User: The target is a DUF2007 domain-containing protein from Actinomycetota, possibly just one domain of it: MPWPRFRKPAPKEDPDVSVDDPRLDGWETVSTFEDRATAVAWRDRLRELGVAASCVADRPLDRFGRGDVYLVVPPDQWSRANEIVENLE

The starting nanobody is: QVQLVESGGGVVQPGRSLRLSCAASGFTSKIIRMGWYRQAPGKQRELVASIFGSSGYTNYADSVKGRFTISRDNSKNTMYLQMNSLKPEDTAVYYCATDTSPTMREYRYWGQGTQVTVSS

Computed backbone of the complex, before any changes:
Amino acid sequence: MPWPRFRKPAPKEDPDVSVDDPRLDGWETVSTFEDRATAVAWRDRLRELGVAASCVADRPLDRFGRGDVYLVVPPDQWSRANEIVENLE
Amino acid sequence: QVQLVESGGGVVQPGRSLRLSCAASGFTSKIIRMGWYRQAPGKQRELVASIFGSSGYTNYADSVKGRFTISRDNSKNTMYLQMNSLKPEDTAVYYCATDTSPTMREYRYWGQGTQVTVSS
């Protein structure tokens, strides 16, 4: 069941947090966050270590960058990504 | 092997309560989306309630708002549906569904269903 749709604010896309990118369908969640900045920092850390990481949200974040943000990776990289996240806390 | 096992169904009189449970096992990644669907004989399967994200925001079908409550216990990988003030029209097979991806629109993992019958 799709979530209730509301229109994104006029045309600006968040360059760091995707809301509706079908190329990321099926990517697996490594961690969840309630703010944009923390999630993006972890994405960048994983990318530095060679993991194809992205930040996604199911709805636009508020004006302070707060909301559910998911750090996602391809399924075949999930175990490595999870090990990195747990070891670097 | 990924498994979802529903329990708590049964036969009850109108006005009574039941609590359904959905125990998930075998998942290696995090369960992010959880929902309850129901299907009565001759009808299409419909969403009853869902719970999503780390904040746990919920959604309910209009026909159950105020009577049913979805919840979860992440420490047990278990989702619940508290069904109060049951009516004969709530009679159906209830299915739990989950997914570990926030970006898939359809749920990939489904239980086998538990029967709820509300009759005198």

How does it sit on the target?

Model: Its CDR3 runs along target Leu24 to Thr29, with binder Pro102 against target Val56, Tyr70 and Val72. CDR1 meets target Glu28 to Val30, Tyr70 and Trp78, while CDR2 faces target Asp58, Arg59, Asp68 and Tyr70. Numbering is sequential along each chain and follows no antibody scheme. All structures and binding changes here are computed predictions, unconfirmed by measurement.

User: What does the binder mutation T100Y do?

Model: T100Y is predicted to bind more weakly than the start. In CDR3, Thr100 hydrogen-bonds to target Glu28 and, through its backbone, to Thr29. The variant cannot be placed reliably, perhaps because a ring is too bulky there.

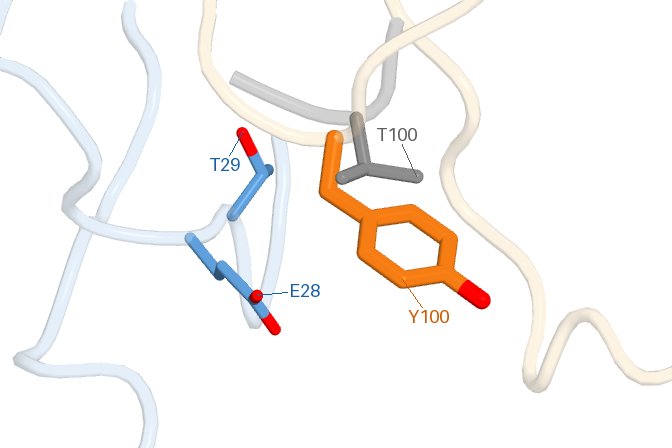
T100Y, with the old side chain gray, the new one orange, and target Glu28 and Thr29 blue. These views use one predicted model apiece and draw its polar contacts as dashes; the discussion ignores those that don't recur across predictions.

User: And S54R, in CDR2?

Model: S54R leaves predicted binding essentially unchanged. Serine's hydrogen bond to target Asp68 gives way to a salt bridge with Glu34 and a backbone hydrogen bond to Tyr70, apparently an even trade. The start remains the incumbent, the best design so far.

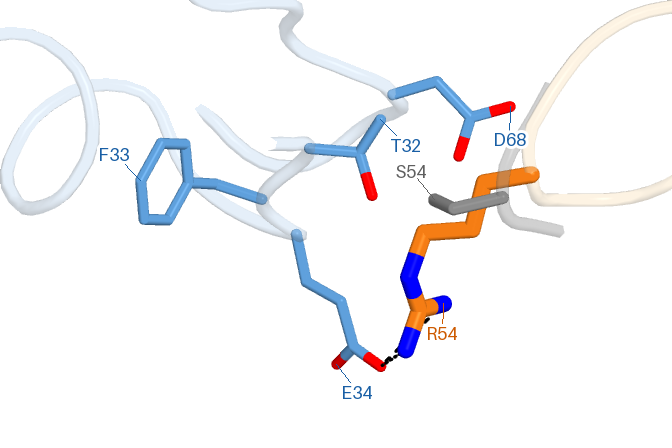
S54R beside target Thr32, Phe33, Glu34 and Asp68.

User: What about S101N?

Model: Predicted binding is reduced with S101N. Binder Ser101 rests against target Gly26 and hydrogen-bonds to the backbone of Trp27. Asparagine may be too long for that close approach, though its pose is uncertain.

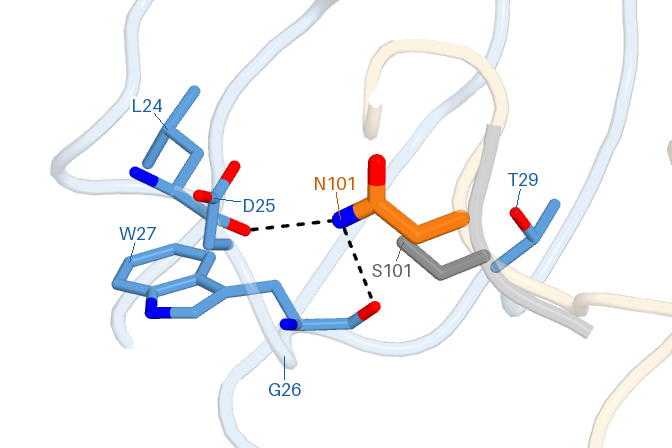
S101N with target Leu24 to Trp27 and Thr29.

User: How does T103I fare?

Model: T103I is predicted to bind about as well as the incumbent and is not kept. This CDR3 position still touches target Leu24 but loses the hydrogen bond to its backbone, and exchanges target Val56 for Asp20. Binder Ser101 and Met104 also come away from target Gly26. The new packing may offset these losses.

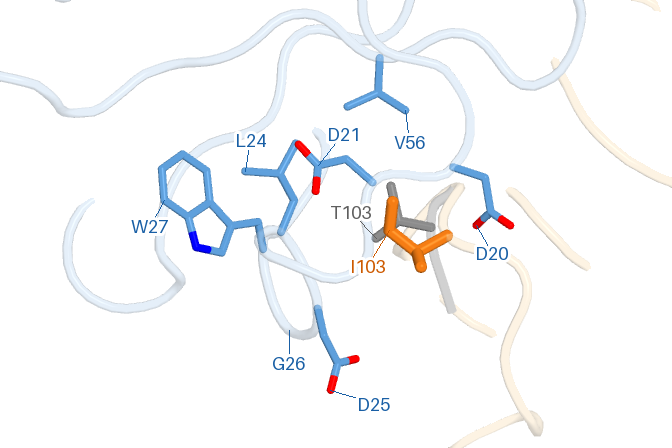
T103I among target Asp20, Leu24, Gly26 and Val56.

User: And S50I?

Model: S50I weakens predicted binding. In CDR2, Ser50 has no consistent contact with the target, and the variant has no dependable pose, so contacts do not explain this result.

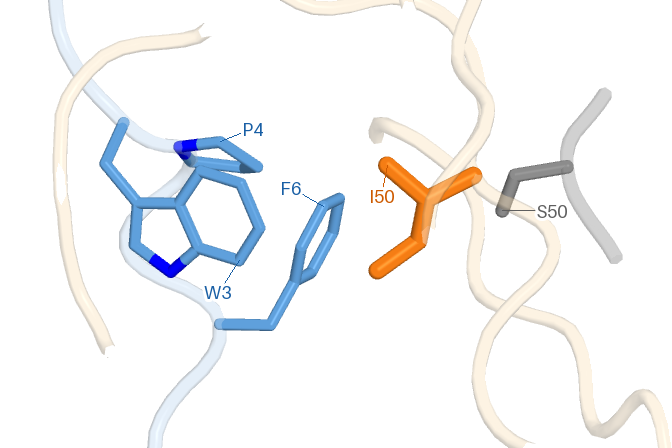
S50I with target Trp3, Pro4 and Phe6.

User: What happens with S54G?

Model: S54G is predicted to bind more tightly and becomes the incumbent. Serine's hydrogen bond to target Asp68 goes, and glycine only grazes target Thr32, Asp68 and Tyr70. Binder Thr103 also loses its packing against target Leu24. The benefit may lie in the backbone, since glycine allows loop shapes that other residues disfavor.

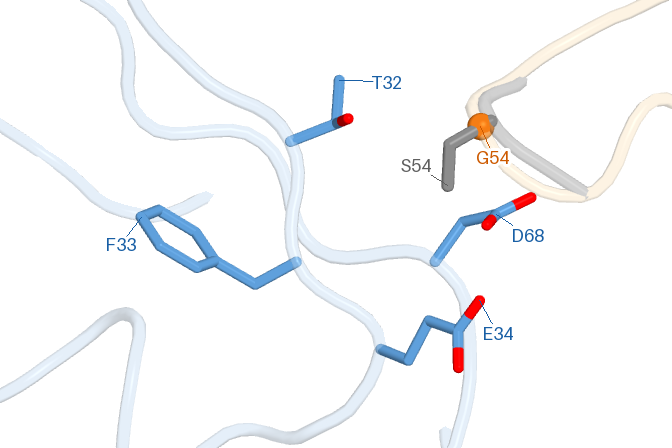
S54G beside target Thr32, Phe33, Glu34 and Asp68.

User: What about F52L, in the same loop?

Model: With F52L, predicted binding is about level, and the incumbent stays. Phenylalanine lies against target Asp58 and Tyr70, whereas leucine just brushes them and Asp68. The ring seems to add little.

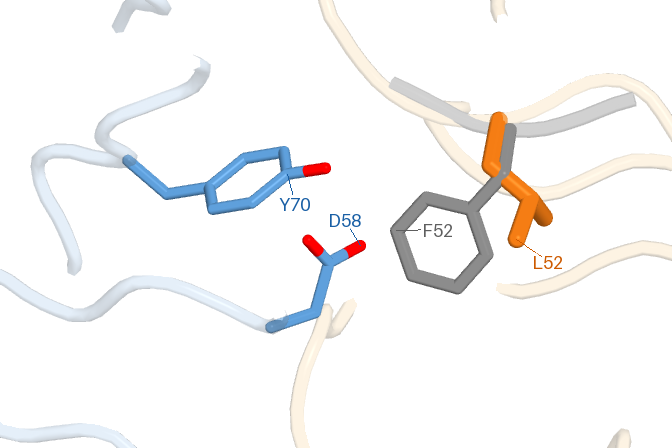
F52L with target Asp58 and Tyr70.

User: And R108E?

Model: R108E is predicted to bind far more weakly. In CDR3, Arg108 forms a salt bridge with target Glu28. No trustworthy pose emerges for the variant, but setting one acid opposite another plausibly turns attraction into repulsion.

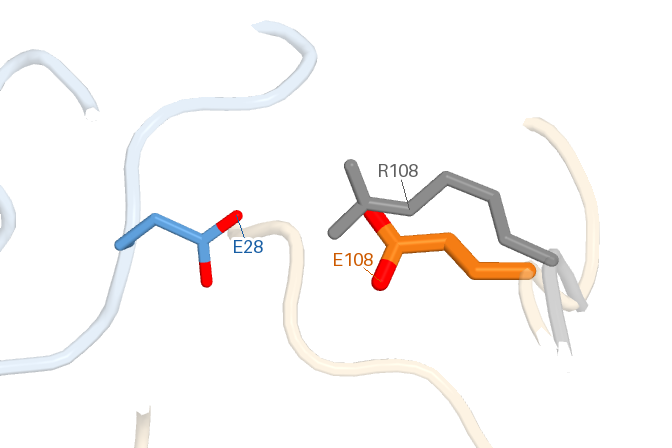
R108E overlaid on the incumbent's pose, with target Glu28.

User: What does K30R do?

Model: K30R makes no clear difference to predicted binding, so lysine stays. Both residues skim target Thr29, Val30 and Trp78 from CDR1, with a faint contact shifting from target Ser31 to Thr32. Neither forms a salt bridge, which may make them interchangeable.

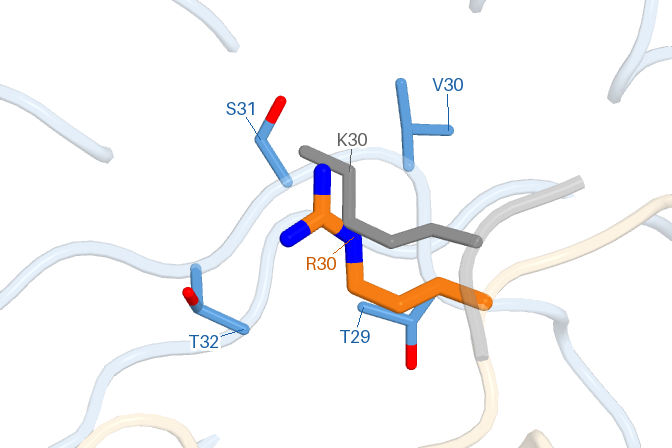
K30R alongside target Thr29 to Thr32.

User: How about G53E?

Model: G53E reduces predicted binding. Binder Gly53 lightly touches target Asp68 and Tyr70. The variant's placement is unclear, but glutamate would add both bulk and negative charge near an aspartate.

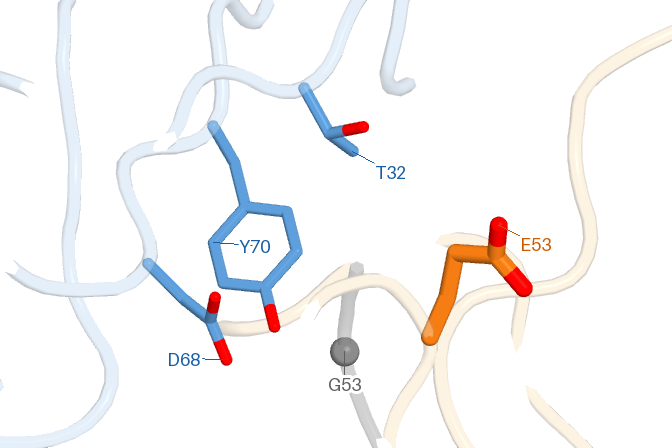
G53E with target Thr32, Asp68 and Tyr70.

User: And R108Q?

Model: Predicted binding is greatly reduced by R108Q. Neutral glutamine cannot keep the salt bridge to target Glu28, and the complex is not modelled with confidence. This suggests that losing arginine is costly even without repulsion.

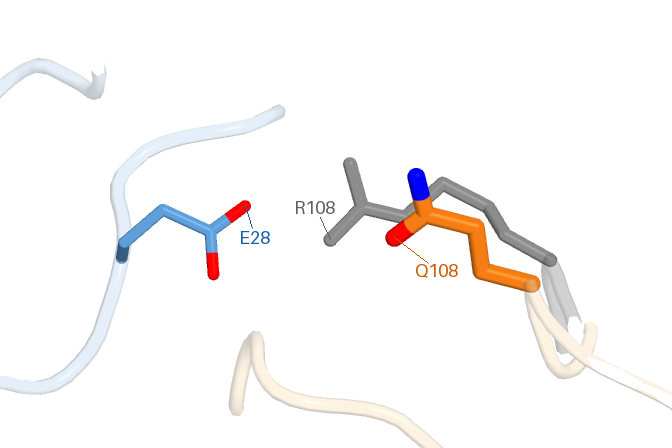
R108Q with target Glu28.

User: What about S29R, in CDR1?

Model: Predicted binding is improved, and S29R joins S54G in the incumbent. Serine hydrogen-bonds to target Glu28 and lies against it and Trp78. Arginine keeps that packing, forms a salt bridge with Glu28, and reaches target Pro75, touching it and hydrogen-bonding to its backbone. Length and positive charge both appear useful here. Elsewhere, binder Thr103 regains target Leu24, while binder Met104 loses target Asp25.

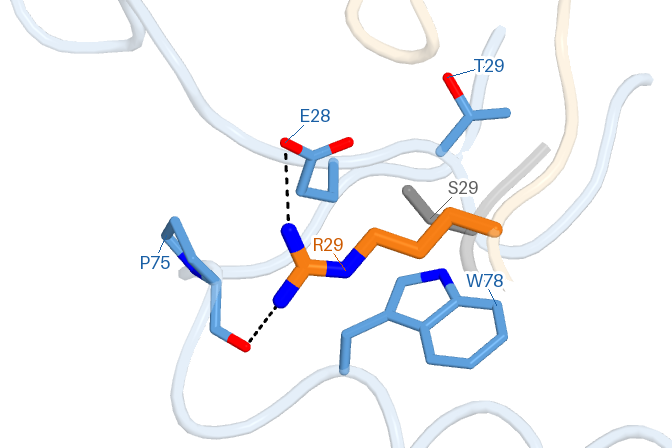
S29R among target Glu28, Thr29, Pro75 and Trp78.

User: How does T100Y fare on this incumbent?

Model: Here T100Y is predicted to bind much more weakly. Threonine hydrogen-bonds to target Glu28 and pairs backbone to backbone with Thr29. Tyrosine again gives no reliable pose, consistent with a large ring prying that pairing apart.

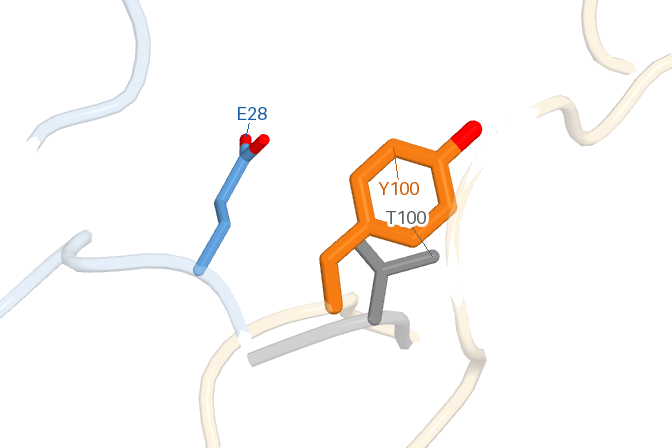
T100Y with target Glu28.

User: And S55K?

Model: S55K sharply reduces predicted binding. In CDR2, Ser55 holds target Asp68 through both side-chain and backbone hydrogen bonds. Lysine offers a complementary charge, yet the variant cannot be confidently positioned. The short hydroxyl's geometry probably matters more than charge.

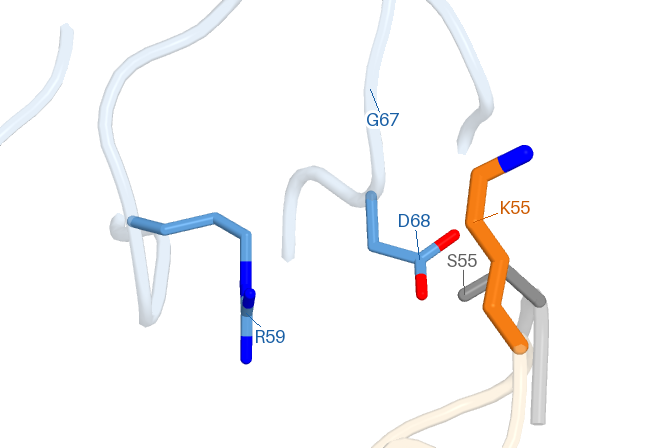
S55K with target Arg59, Gly67 and Asp68.

User: What does R108K do?

Model: R108K is predicted to bind far more weakly. Lysine retains the charge behind arginine's salt bridge to target Glu28, but its pose is unresolved. Taken with the glutamate and glutamine variants, this points to a need for arginine's reach and its flat, hydrogen-bonding guanidinium group.

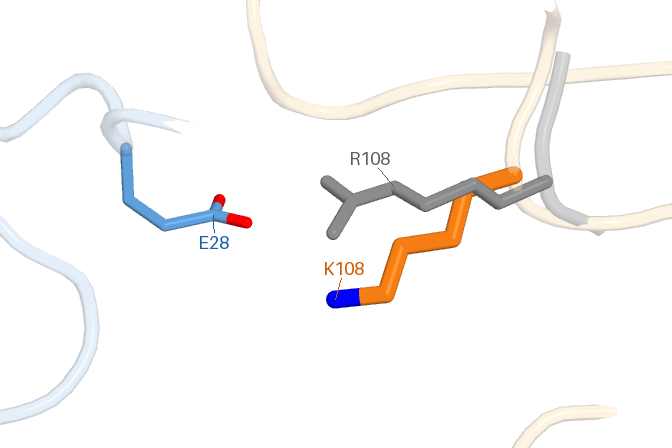
R108K with target Glu28.

User: And G54S?

Model: G54S, which restores the starting residue, lowers predicted binding. In the incumbent, Gly54 hydrogen-bonds to target Asp68 through its backbone, while serine bonds to target Glu34 and Asp68. As before, loop shape seems to count for more than side-chain bonds at this position.

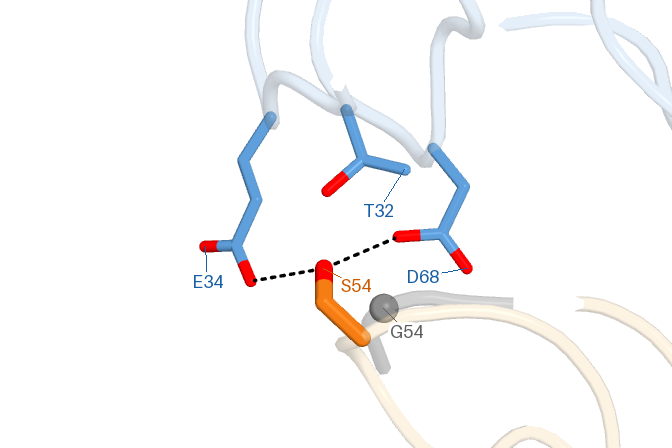
G54S beside target Thr32, Glu34 and Asp68.

User: What happens with I32V?

Model: I32V is predicted to bind much more tightly and is carried into the incumbent. Valine sits in CDR1 against target Thr29 and Tyr70, just as isoleucine does. The differences appear nearby: binder Arg33 gains a salt bridge with target Asp58, and binder Gly53 a backbone hydrogen bond to target Tyr70. Trimming a single carbon may let the loops settle closer.

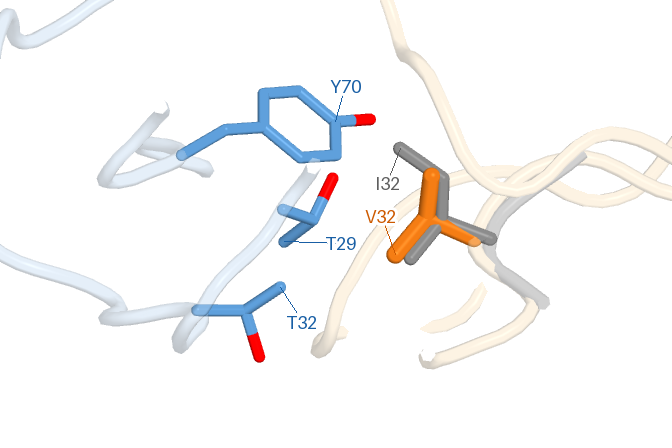
I32V with target Thr29, Thr32 and Tyr70.

User: And F52L on this background?

Model: F52L again leaves predicted binding about the same and is not adopted. Both side chains now make only glancing contact with target Asp58, Asp68 and Tyr70, which fits a minor role.

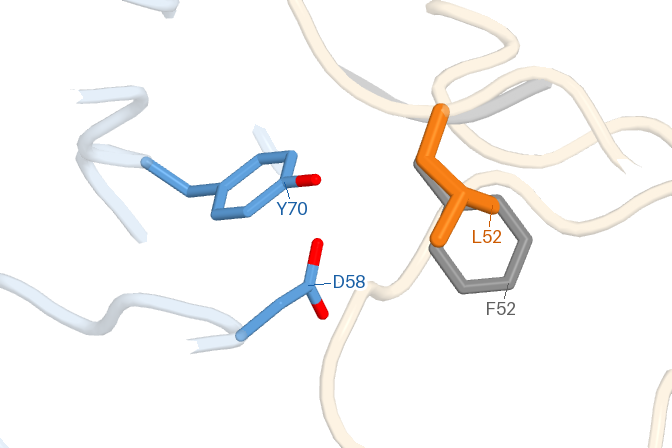
F52L beside target Asp58 and Tyr70.

User: Which design ranks highest overall?

Model: The one carrying S29R+I32V+S54G, which is predicted to bind far more tightly than the start and has a confidently modelled interface: QVQLVESGGGVVQPGRSLRLSCAASGFTRKIVRMGWYRQAPGKQRELVASIFGGSGYTNYADSVKGRFTISRDNSKNTMYLQMNSLKPEDTAVYYCATDTSPTMREYRYWGQGTQVTVSS

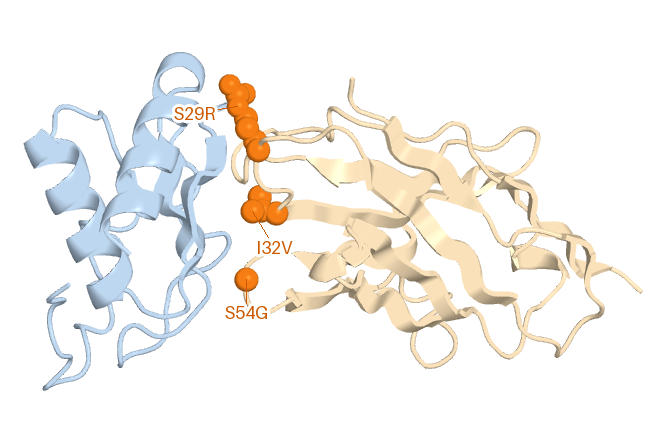
The whole complex, with the target pale blue, the binder pale orange, and S29R+I32V+S54G as orange spheres.

User: What does this target want from a binder?

Model: The predictions favor arginines placed at its acidic residues: binder Arg29 and Arg108 at target Glu28, and binder Arg33 at target Asp58. Positive charge alone seems insufficient, since lysine cannot stand in at binder position 108.

They also favor small residues where the chains approach closely. Binder Val32 meets target Thr29 and Tyr70, and binder Gly53, Gly54 and Ser55 hydrogen-bond to target Tyr70 or Asp68. Binder Thr100 and Ser101 supply short polar groups along target Trp27 to Thr29. Binder Pro102 covers the hydrophobic patch of target Val56, Tyr70 and Val72, though no variant tests it or binder Arg33.

Binder positions 30, 52 and 103 tolerate the mutations tried. The changes to avoid, by these predictions, are larger side chains at binder positions 50, 53, 55, 100 and 101, and replacing Arg108.